The target is amino-acid N-acetyltransferase from Nocardia, and the sequence shown may be one domain of it.

Target sequence: MTQQTEARAPELDSIVVAPMASTEDARAFKDLNLEWIEAFFSIEPADLVTLDNPQAIVDGGGEVLIARLDGVAVGCVALVQEHPGVFELSKMAVSPHTRGRGIGRIVLAAALERVRALGAQELFLASNARLASAVHLYEAMGFVHVPPSELPPSPYDRADVFMRYPLN

Starting binder, a 66-residue minibinder: SISVEVYEKGGLITVKVELEDEDGDGKPERRVLRVIFPSDESPESIASLALDLLDIFRDDFLRRRR

This is the structural model for those sequences.
Amino acid sequence: MTQQTEARAPELDSIVVAPMASTEDARAFKDLNLEWIEAFFSIEPADLVTLDNPQAIVDGGGEVLIARLDGVAVGCVALVQEHPGVFELSKMAVSPHTRGRGIGRIVLAAALERVRALGAQELFLASNARLASAVHLYEAMGFVHVPPSELPPSPYDRADVFMRYPLN
Amino acid sequence: SISVEVYEKGGLITVKVELEDEDGDGKPERRVLRVIFPSDESPESIASLALDLLDIFRDDFLRRRR
Repeated sequence: MTQQTEARAPELDSIVVAPMASTEDARAFKDLNLEWIEAFFSIEPADLVTLDNPQAIVDGGGEVLIARLDGVAVGCVALVQEHPGVFELSKMAVSPHTRGRGIGRIVLAAALERVRALGAQELFLASNARLASAVHLYEAMGFVHVPPSELPPSPYDRADVFMRYPLN
Repeated sequence: SISVEVYEKGGLITVKVELEDEDGDGKPERRVLRVIFPSDESPESIASLALDLLDIFRDDFLRRRR
């Protein structure tokens, strides 16, 4: 029997990015984000609002994306609609164990396409300079720094980097 | 070989990018990326994403081989 030599080899890397659809996805979103929040900062009240009920993001016209590598959740991002057509990219997280595999670039590319399909006229984010690799990724993908006066007020005390994506 | 597929199943659109090295080396290496959307995406957005994903995969694949 030579069936294995004629069959395709098993996938070496399988990356799936999809909208949050299950309680497992919601748990992964929370866990991935708690990892960087607790590593660099302290949990703020606005974090609990989002992480304890990510379905509210979807119900508000936004979206949550989960990236899985060989079935294991390794990345996520939220697109939060603050007002009609005004979106915030929030709660971007990538597992440290998968650094160098392009997970962040893939998740962000998918988010940028999704936010256009959701009708975005504005897309912004707030981050922190201590999250240097995230800020570098946003810069590489086309986000530009702006003064905080150009954006809605951030609910996070930790926010000190403010960026916008030029949709047009 | 390089393939890009776009298909709809169950109200979702999948963009699949696959890279497979079967030429001359004797050991297959396969990498697959699937990005899944609700079916409200425009054909132009899907095409743009497929090209972006192909570039990301190709860059990562070439980097690993070097």

Every structure and every outcome here is a model's prediction, not a measurement, so real binding may turn out differently.

Problem: Before I put E20T and R31L on the order sheet together, tell me: do they hurt predicted binding to the target?

Solution: Yes, predicted binding suffers badly, and the starting design remains the running best. Its Glu20, on strand 2, forms a salt bridge with the target's Arg8, while Arg31, on strand 3, packs against and pairs with the target's Asp13. Neither Thr nor Leu carries a charge, so both salt bridges are probably lost. The mutant gives no reliable pose to show what replaces them.

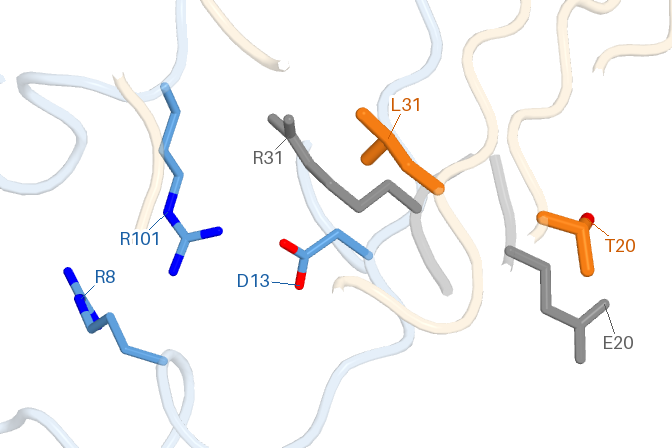
E20T and R31L near the target's Arg8, Asp13 and Arg101, with old side chains in gray, new ones in orange and target residues in blue. The close-ups each come from a single predicted structure, whose polar contacts are dashed; the discussion ignores those that don't recur across predictions.

Problem: Explain whether the P38Q, I56Y mutant gains or loses predicted affinity for the target compared with the running best.

Solution: It is predicted to lose a great deal, so neither substitution is kept. Pro38, at the end of strand 3, rests on the target's Arg114. Ile56, on helix 1, packs against the target's Arg105 and Ile106. Tyr is bulkier than Ile and may not fit the same space, but the model offers no dependable pose, and the two changes can't be separated.

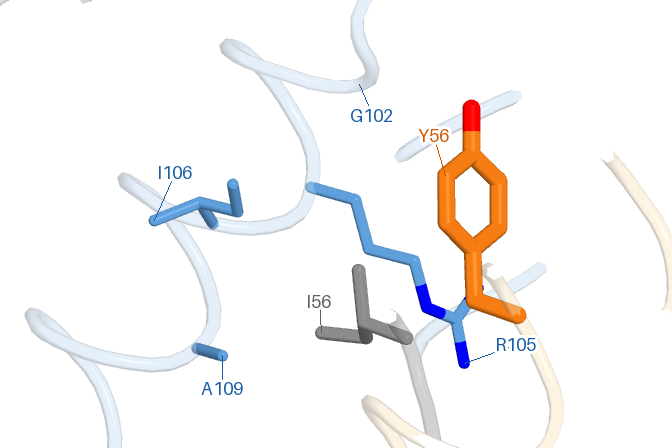
I56Y beside the target's Gly102, Arg105, Ile106 and Ala109.

Problem: Do V32K and E41L, made together, cost us anything in predicted binding to the target?

Solution: Yes, much of the predicted binding is lost, and the running best stands. Val32, on strand 3, packs on the target's Glu11, and its backbone hydrogen-bonds with Asp13 and Ile15. Glu41, in the loop after that strand, has a salt bridge with the target's Arg114. Leu can't keep that salt bridge. Lys could in principle attract Glu11, yet no trustworthy pose shows it doing so, and the blame can't be divided.

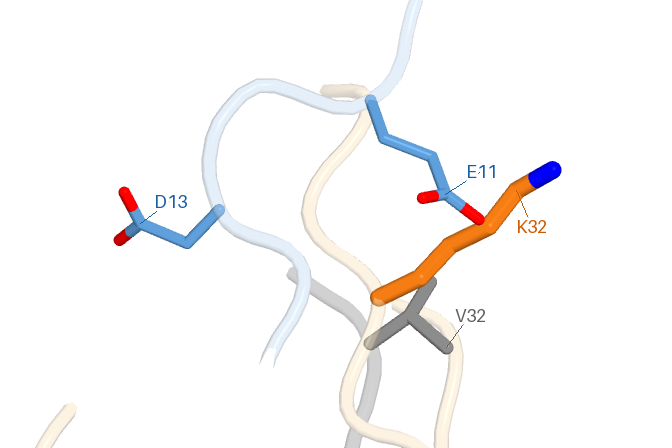
V32K, laid onto the earlier design's pose, near the target's Glu11 and Asp13.

Problem: Is the pair F37W and I56W tolerated without loss of predicted affinity?

Solution: No, predicted affinity falls sharply, and the pair is dropped. Phe37, on strand 3, packs on the target's Arg114, and Ile56 sits on Arg105 and Ile106. Both substitutions bring in the largest natural side chain, so crowding is a reasonable suspicion at either position. With no settled pose, it remains a suspicion.

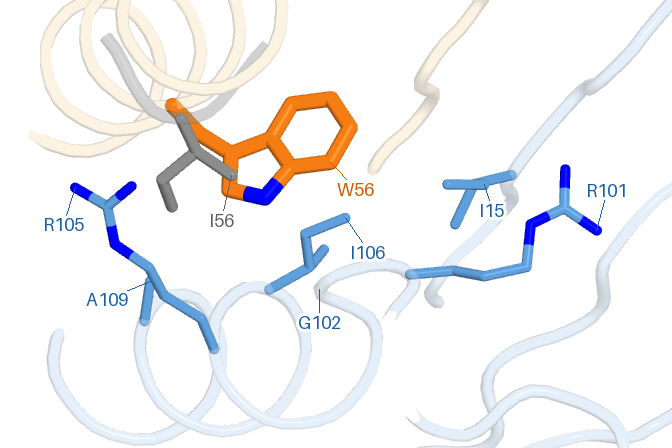
I56W among the target's Ile15, Arg101, Gly102, Arg105, Ile106 and Ala109.

Problem: Before I put R30K and P38L on the order sheet, tell me: do they hurt predicted binding to the target?

Solution: Yes, predicted binding drops heavily, and the running best is unchanged. Arg30, on strand 3, has a salt bridge with the target's Glu11, and its backbone hydrogen-bonds with Leu12 and Asp13. Lys keeps the positive charge, so charge alone doesn't explain the fall. P38L removes the proline that packs on Arg114 and may matter as much, but the model is unsure where this mutant sits.

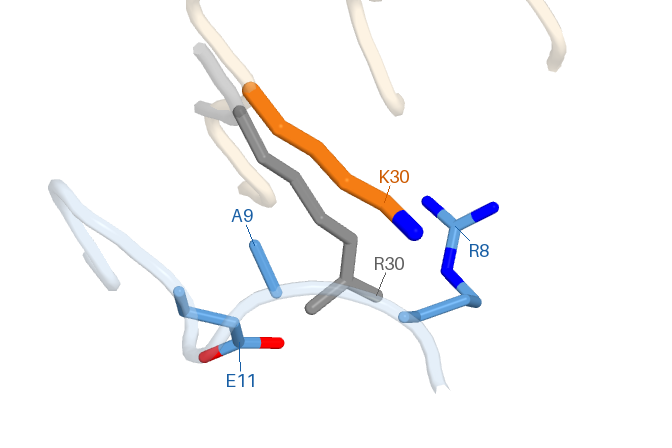
R30K, laid onto the earlier design's pose, near the target's Arg8, Ala9 and Glu11.

Problem: Explain whether the E20L, R30L mutant gains or loses predicted affinity compared with the running best.

Solution: It is predicted to lose affinity, though less drastically than the mutants before it, and it is not carried forward. Glu20 pairs with the target's Arg8, and Arg30 with its Glu11. Leu is uncharged, so both salt bridges probably go. The pose is too uncertain to confirm this, or to say which loss counts for more.

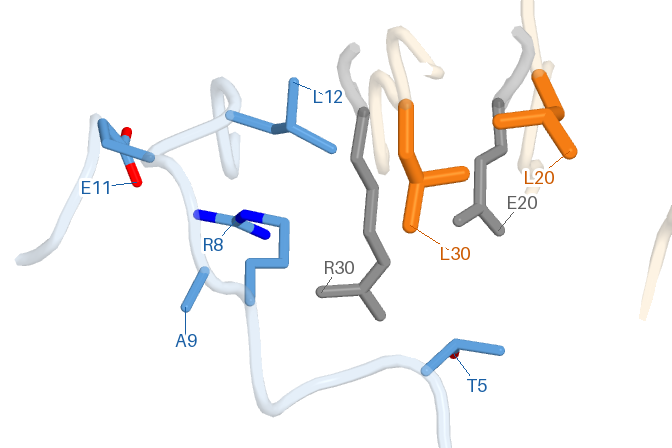
E20L and R30L near the target's Thr5, Arg8, Ala9, Glu11 and Leu12.

Problem: Do R31V and I56T cost us anything in predicted binding to the target?

Solution: Yes, the predicted loss is large, and both are discarded. Arg31 packs on and pairs with the target's Asp13, a partnership that uncharged Val can't maintain. Ile56 packs on Arg105 and Ile106, where Thr is smaller and more polar. Either change could plausibly weaken the contact, but no confident placement of the mutant tells them apart.

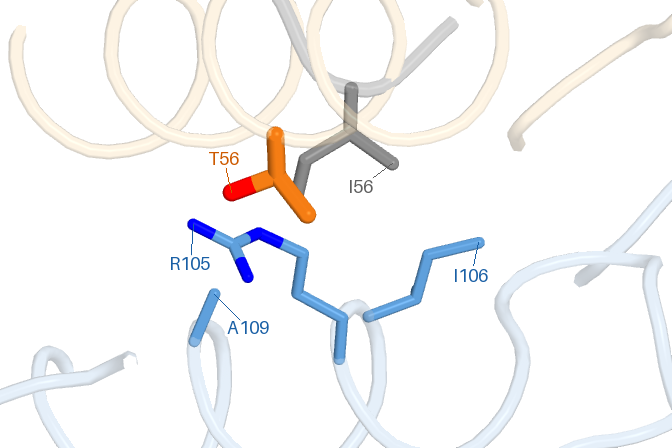
I56T beside the target's Arg105, Ile106 and Ala109.

Problem: Is L33I tolerated without loss of predicted affinity?

Solution: Yes, and predicted affinity even improves, so L33I enters the running best. On strand 3, Ile33 packs on the same target residues as Leu33 did, Ile15 and Ile106. The only listed gain is elsewhere, where the binder's Glu41 now also packs on Ala117. The contacts don't fully explain the improvement; perhaps it helps that Ile, branched close to the backbone, generally suits strands.

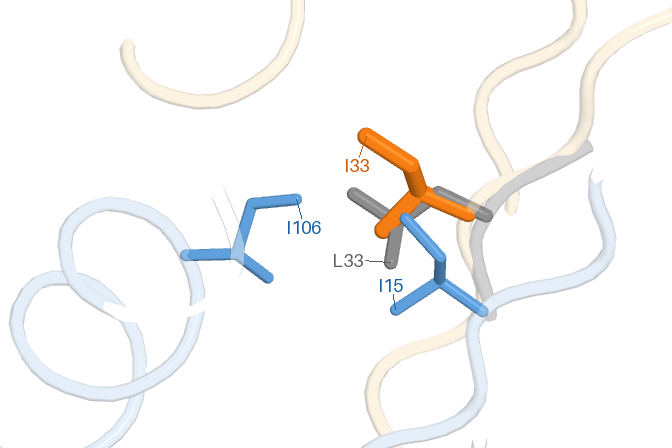
L33I against the target's Ile15 and Ile106.

Problem: Before I put R34Q on the order sheet, tell me: does it hurt predicted binding to the target?

Solution: No, it's essentially neutral by prediction, and the running best keeps Arg34. This strand 3 residue has a salt bridge with the target's Glu11 and a hydrogen bond to Ser14. Gln34 loses both but still packs on Val16, and its backbone still bonds with Ile15 and Val17. Those retained contacts, plus new packing of the binder's Arg30 on Leu12, may make up the difference.

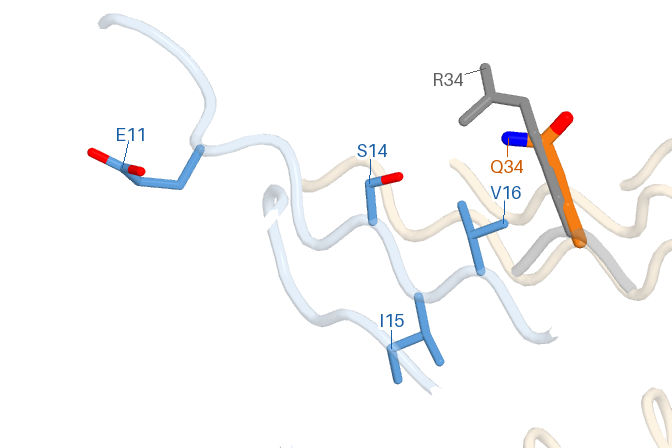
R34Q near the target's Glu11, Ser14, Ile15 and Val16.

Problem: Explain whether the R30Y, I56L mutant gains or loses predicted affinity compared with the running best.

Solution: It is predicted to lose affinity, so the running best stays. Leu56 still packs on the target's Arg105 and Ile106. Arg30 changes more: Tyr gives up the salt bridge with Glu11 and turns to Asp13, Ile15, Leu69 and Arg101, with a side-chain hydrogen bond to Arg101's backbone. The missing charge pair may outweigh these new contacts, though the double mutant doesn't prove it.

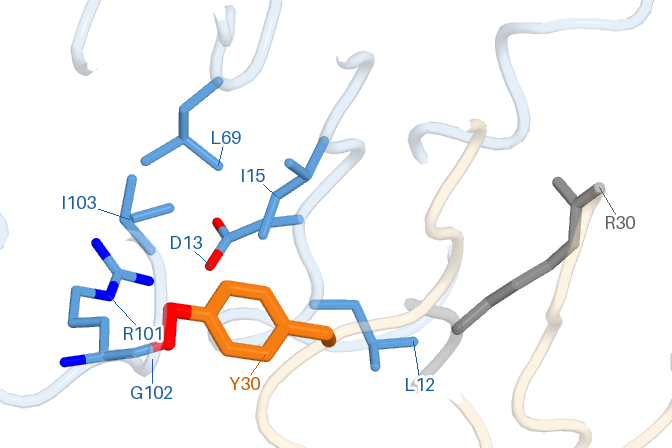
R30Y, with the old binder laid onto the new pose, near the target's Leu12, Asp13, Ile15, Leu69, Arg101, Gly102 and Ile103.

Problem: Do E18P and P28M cost us anything in predicted binding to the target?

Solution: Yes, a large share of predicted binding is lost, and neither is kept. Glu18, on strand 2, has a salt bridge with the target's Arg8, which Pro can't make. Pro28, on strand 3, makes only slight contact with Ala9, so E18P looks the likelier culprit. That is only an inference, since the mutant has no dependable pose.

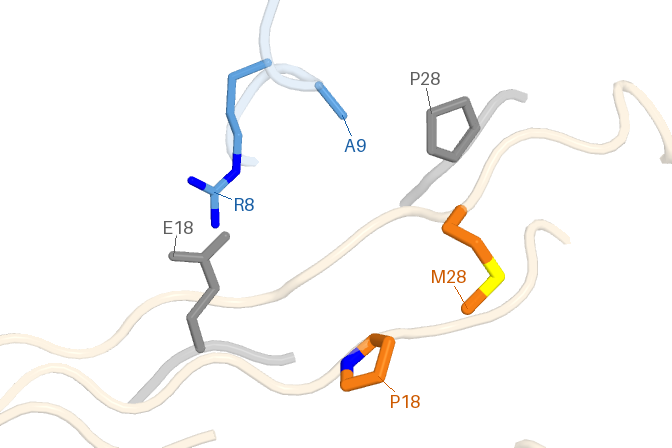
E18P and P28M, laid onto the earlier design's pose, near the target's Arg8 and Ala9.

Problem: Is the pair S48R and I56V tolerated without loss of predicted affinity?

Solution: Yes, and predicted affinity improves, so both substitutions join the running best. On helix 1, Ser48 has a hydrogen bond to the target's Glu113. Arg48 exchanges it for a salt bridge, and packs on Glu113 and Arg116 despite sharing Arg116's charge. Val56 keeps Ile's packing on Arg105 and Ile106. The new charge pair may help, but the credit belongs to the pair of changes.

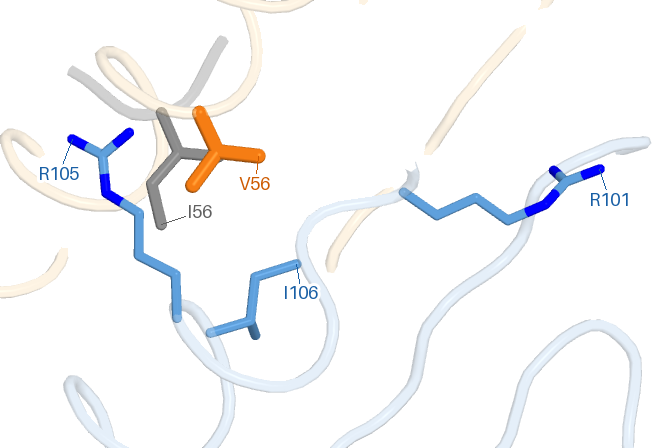
I56V beside the target's Arg101, Arg105 and Ile106.

Problem: Before I put F37L and E41L on the order sheet, tell me: do they hurt predicted binding to the target?

Solution: No, they are predicted to help, and both enter the running best. Phe37 packs on the target's Ala110, Glu113 and Arg114; Leu37 keeps Arg114 and picks up Leu65. Glu41 gives up its salt bridge with Arg114 and its packing on Ala117, and Leu41 packs on Glu113 instead. The new contact with greasy Leu65 may contribute, but neither substitution is tested alone.

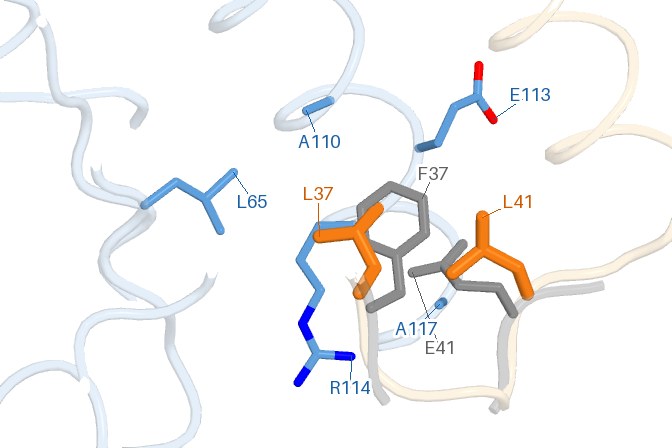
F37L and E41L near the target's Leu65, Ala110, Glu113, Arg114 and Ala117.

Problem: Explain whether the E29R, V32L mutant gains or loses predicted affinity compared with the running best.

Solution: Neither; predicted affinity is about the same, and the running best is retained. Glu29, on strand 3, packs on the target's Leu12 but lies near like-charged Asp13. Arg29 finds no lasting contact. Leu32 moves its packing from Glu11 to Ser14, while its backbone bonds with Asp13 as well as Ile15. Gains and losses may simply cancel, even with Glu18's salt bridge to Arg8 gone.

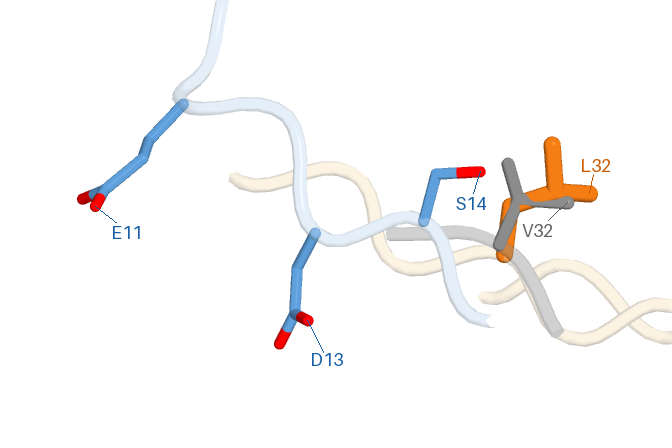
V32L near the target's Glu11, Asp13 and Ser14.

Problem: Do S45Q and R48A cost us anything in predicted binding to the target?

Solution: No cost; predicted binding holds, though without a gain, so the running best stays. Both positions are on helix 1. Gln45 keeps Ser's packing on and hydrogen bond to the target's Glu113, and its side chain adds one to that residue's backbone. Ala48 loses Arg's salt bridge and nearly all contact with Glu113. The extra hydrogen bond may offset that loss.

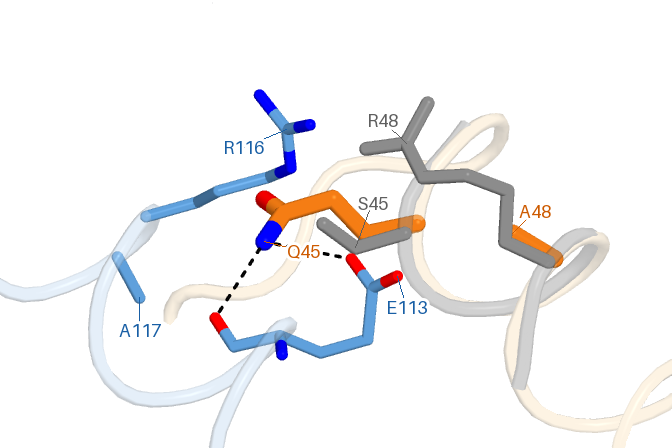
S45Q and R48A near the target's Glu113, Arg116 and Ala117.

Problem: Is the pair R34W and R48S tolerated without loss of predicted affinity?

Solution: No, predicted affinity is lost, and the running best is unchanged. Trp34 still packs on the target's Val16 and keeps its backbone bonds with Ile15 and Val17, but the salt bridge with Glu11 goes. Ser48 loses another with Glu113, and Glu18's with Arg8 disappears too. Losing three charge pairs at once may explain the drop, but the shares can't be assigned.

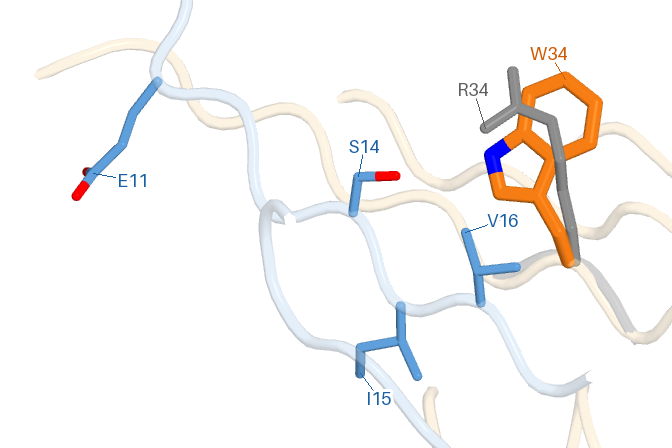
R34W near the target's Glu11, Ser14, Ile15 and Val16.

Problem: Before I put E29S and L49I on the order sheet, tell me: do they hurt predicted binding to the target?

Solution: No, they're essentially neutral by prediction, and the running best goes on without them. Ser29 gives up Glu's packing on the target's Leu12 and only grazes Ala9. On helix 1, Leu49 packs on Ala109, whereas Ile49 packs on Glu113. Small packing gains by the binder's Arg30, Ile36 and Leu37 may balance what is lost.

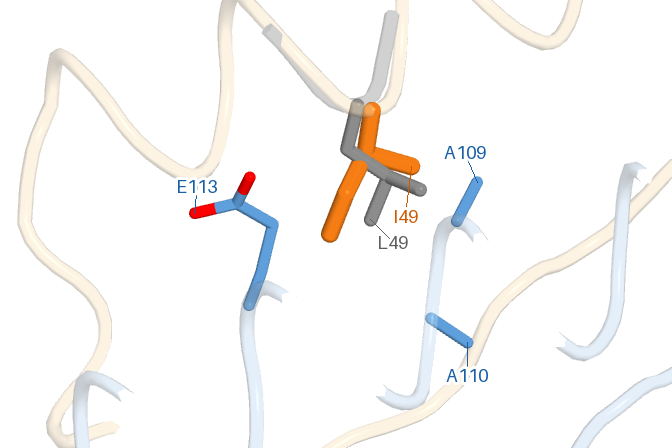
L49I near the target's Ala109, Ala110 and Glu113.

Problem: Explain whether the D25K, D55E mutant gains or loses predicted affinity compared with the running best.

Solution: Neither; predicted affinity is conserved, and the running best stands. Asp25 lies in a loop without steady target contact, and Lys25 is no different. Asp55, on helix 1, has a salt bridge with the target's Arg105 that Glu55 nearly abandons. The binder's Asp59 also pairs with Arg105 in the running best, which may soften the loss.

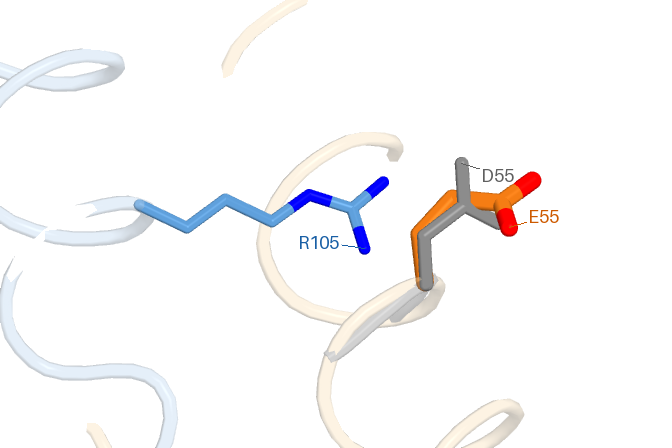
D55E beside the target's Arg105.

The best design overall is therefore the starting binder with L33I, S48R, I56V, F37L and E41L, and it is predicted to bind far better than the start.

Final binder: SISVEVYEKGGLITVKVELEDEDGDGKPERRVIRVILPSDLSPESIARLALDLLDVFRDDFLRRRR

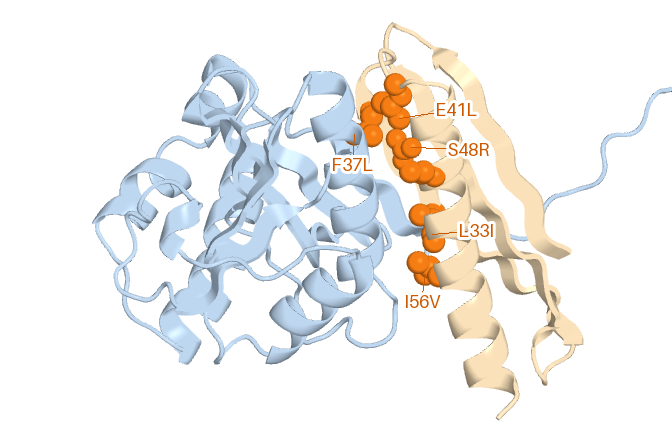
The whole final complex, with the target in pale blue, the binder in pale orange and the side chains that differ from the start as orange spheres.

What does this target want from a binder? The predictions favor a strand laid along target residues 12 to 17, joined to it by backbone hydrogen bonds, with a helix covering Arg105 to Arg116.

On the strand, position 33 favors Ile over Leu, the clearest lesson because that change is tested alone. Arg30 and Arg31 face acidic Glu11 and Asp13, and every mutant that replaces either one is predicted to do worse, though always with a second change present. Arg34 is more replaceable: Gln holds. Position 37 seems to suit Leu, while Trp appears only in a failing pair. Pro38 is best left alone on present evidence.

On the helix, position 56 favors a modest, greasy side chain such as Val or Ile; the mutants with Tyr, Trp or Thr there all fall far behind. Arg48 can pair with Glu113, but its value is unsettled, since Ala is tolerated alongside S45Q. Acidic residues at 55 and 59 suit Arg105.

Avoid giving up several charge pairs at once, placing Pro at position 18, or crowding position 56. Positions 25, 29 and 49 look forgiving, so changes there promise little.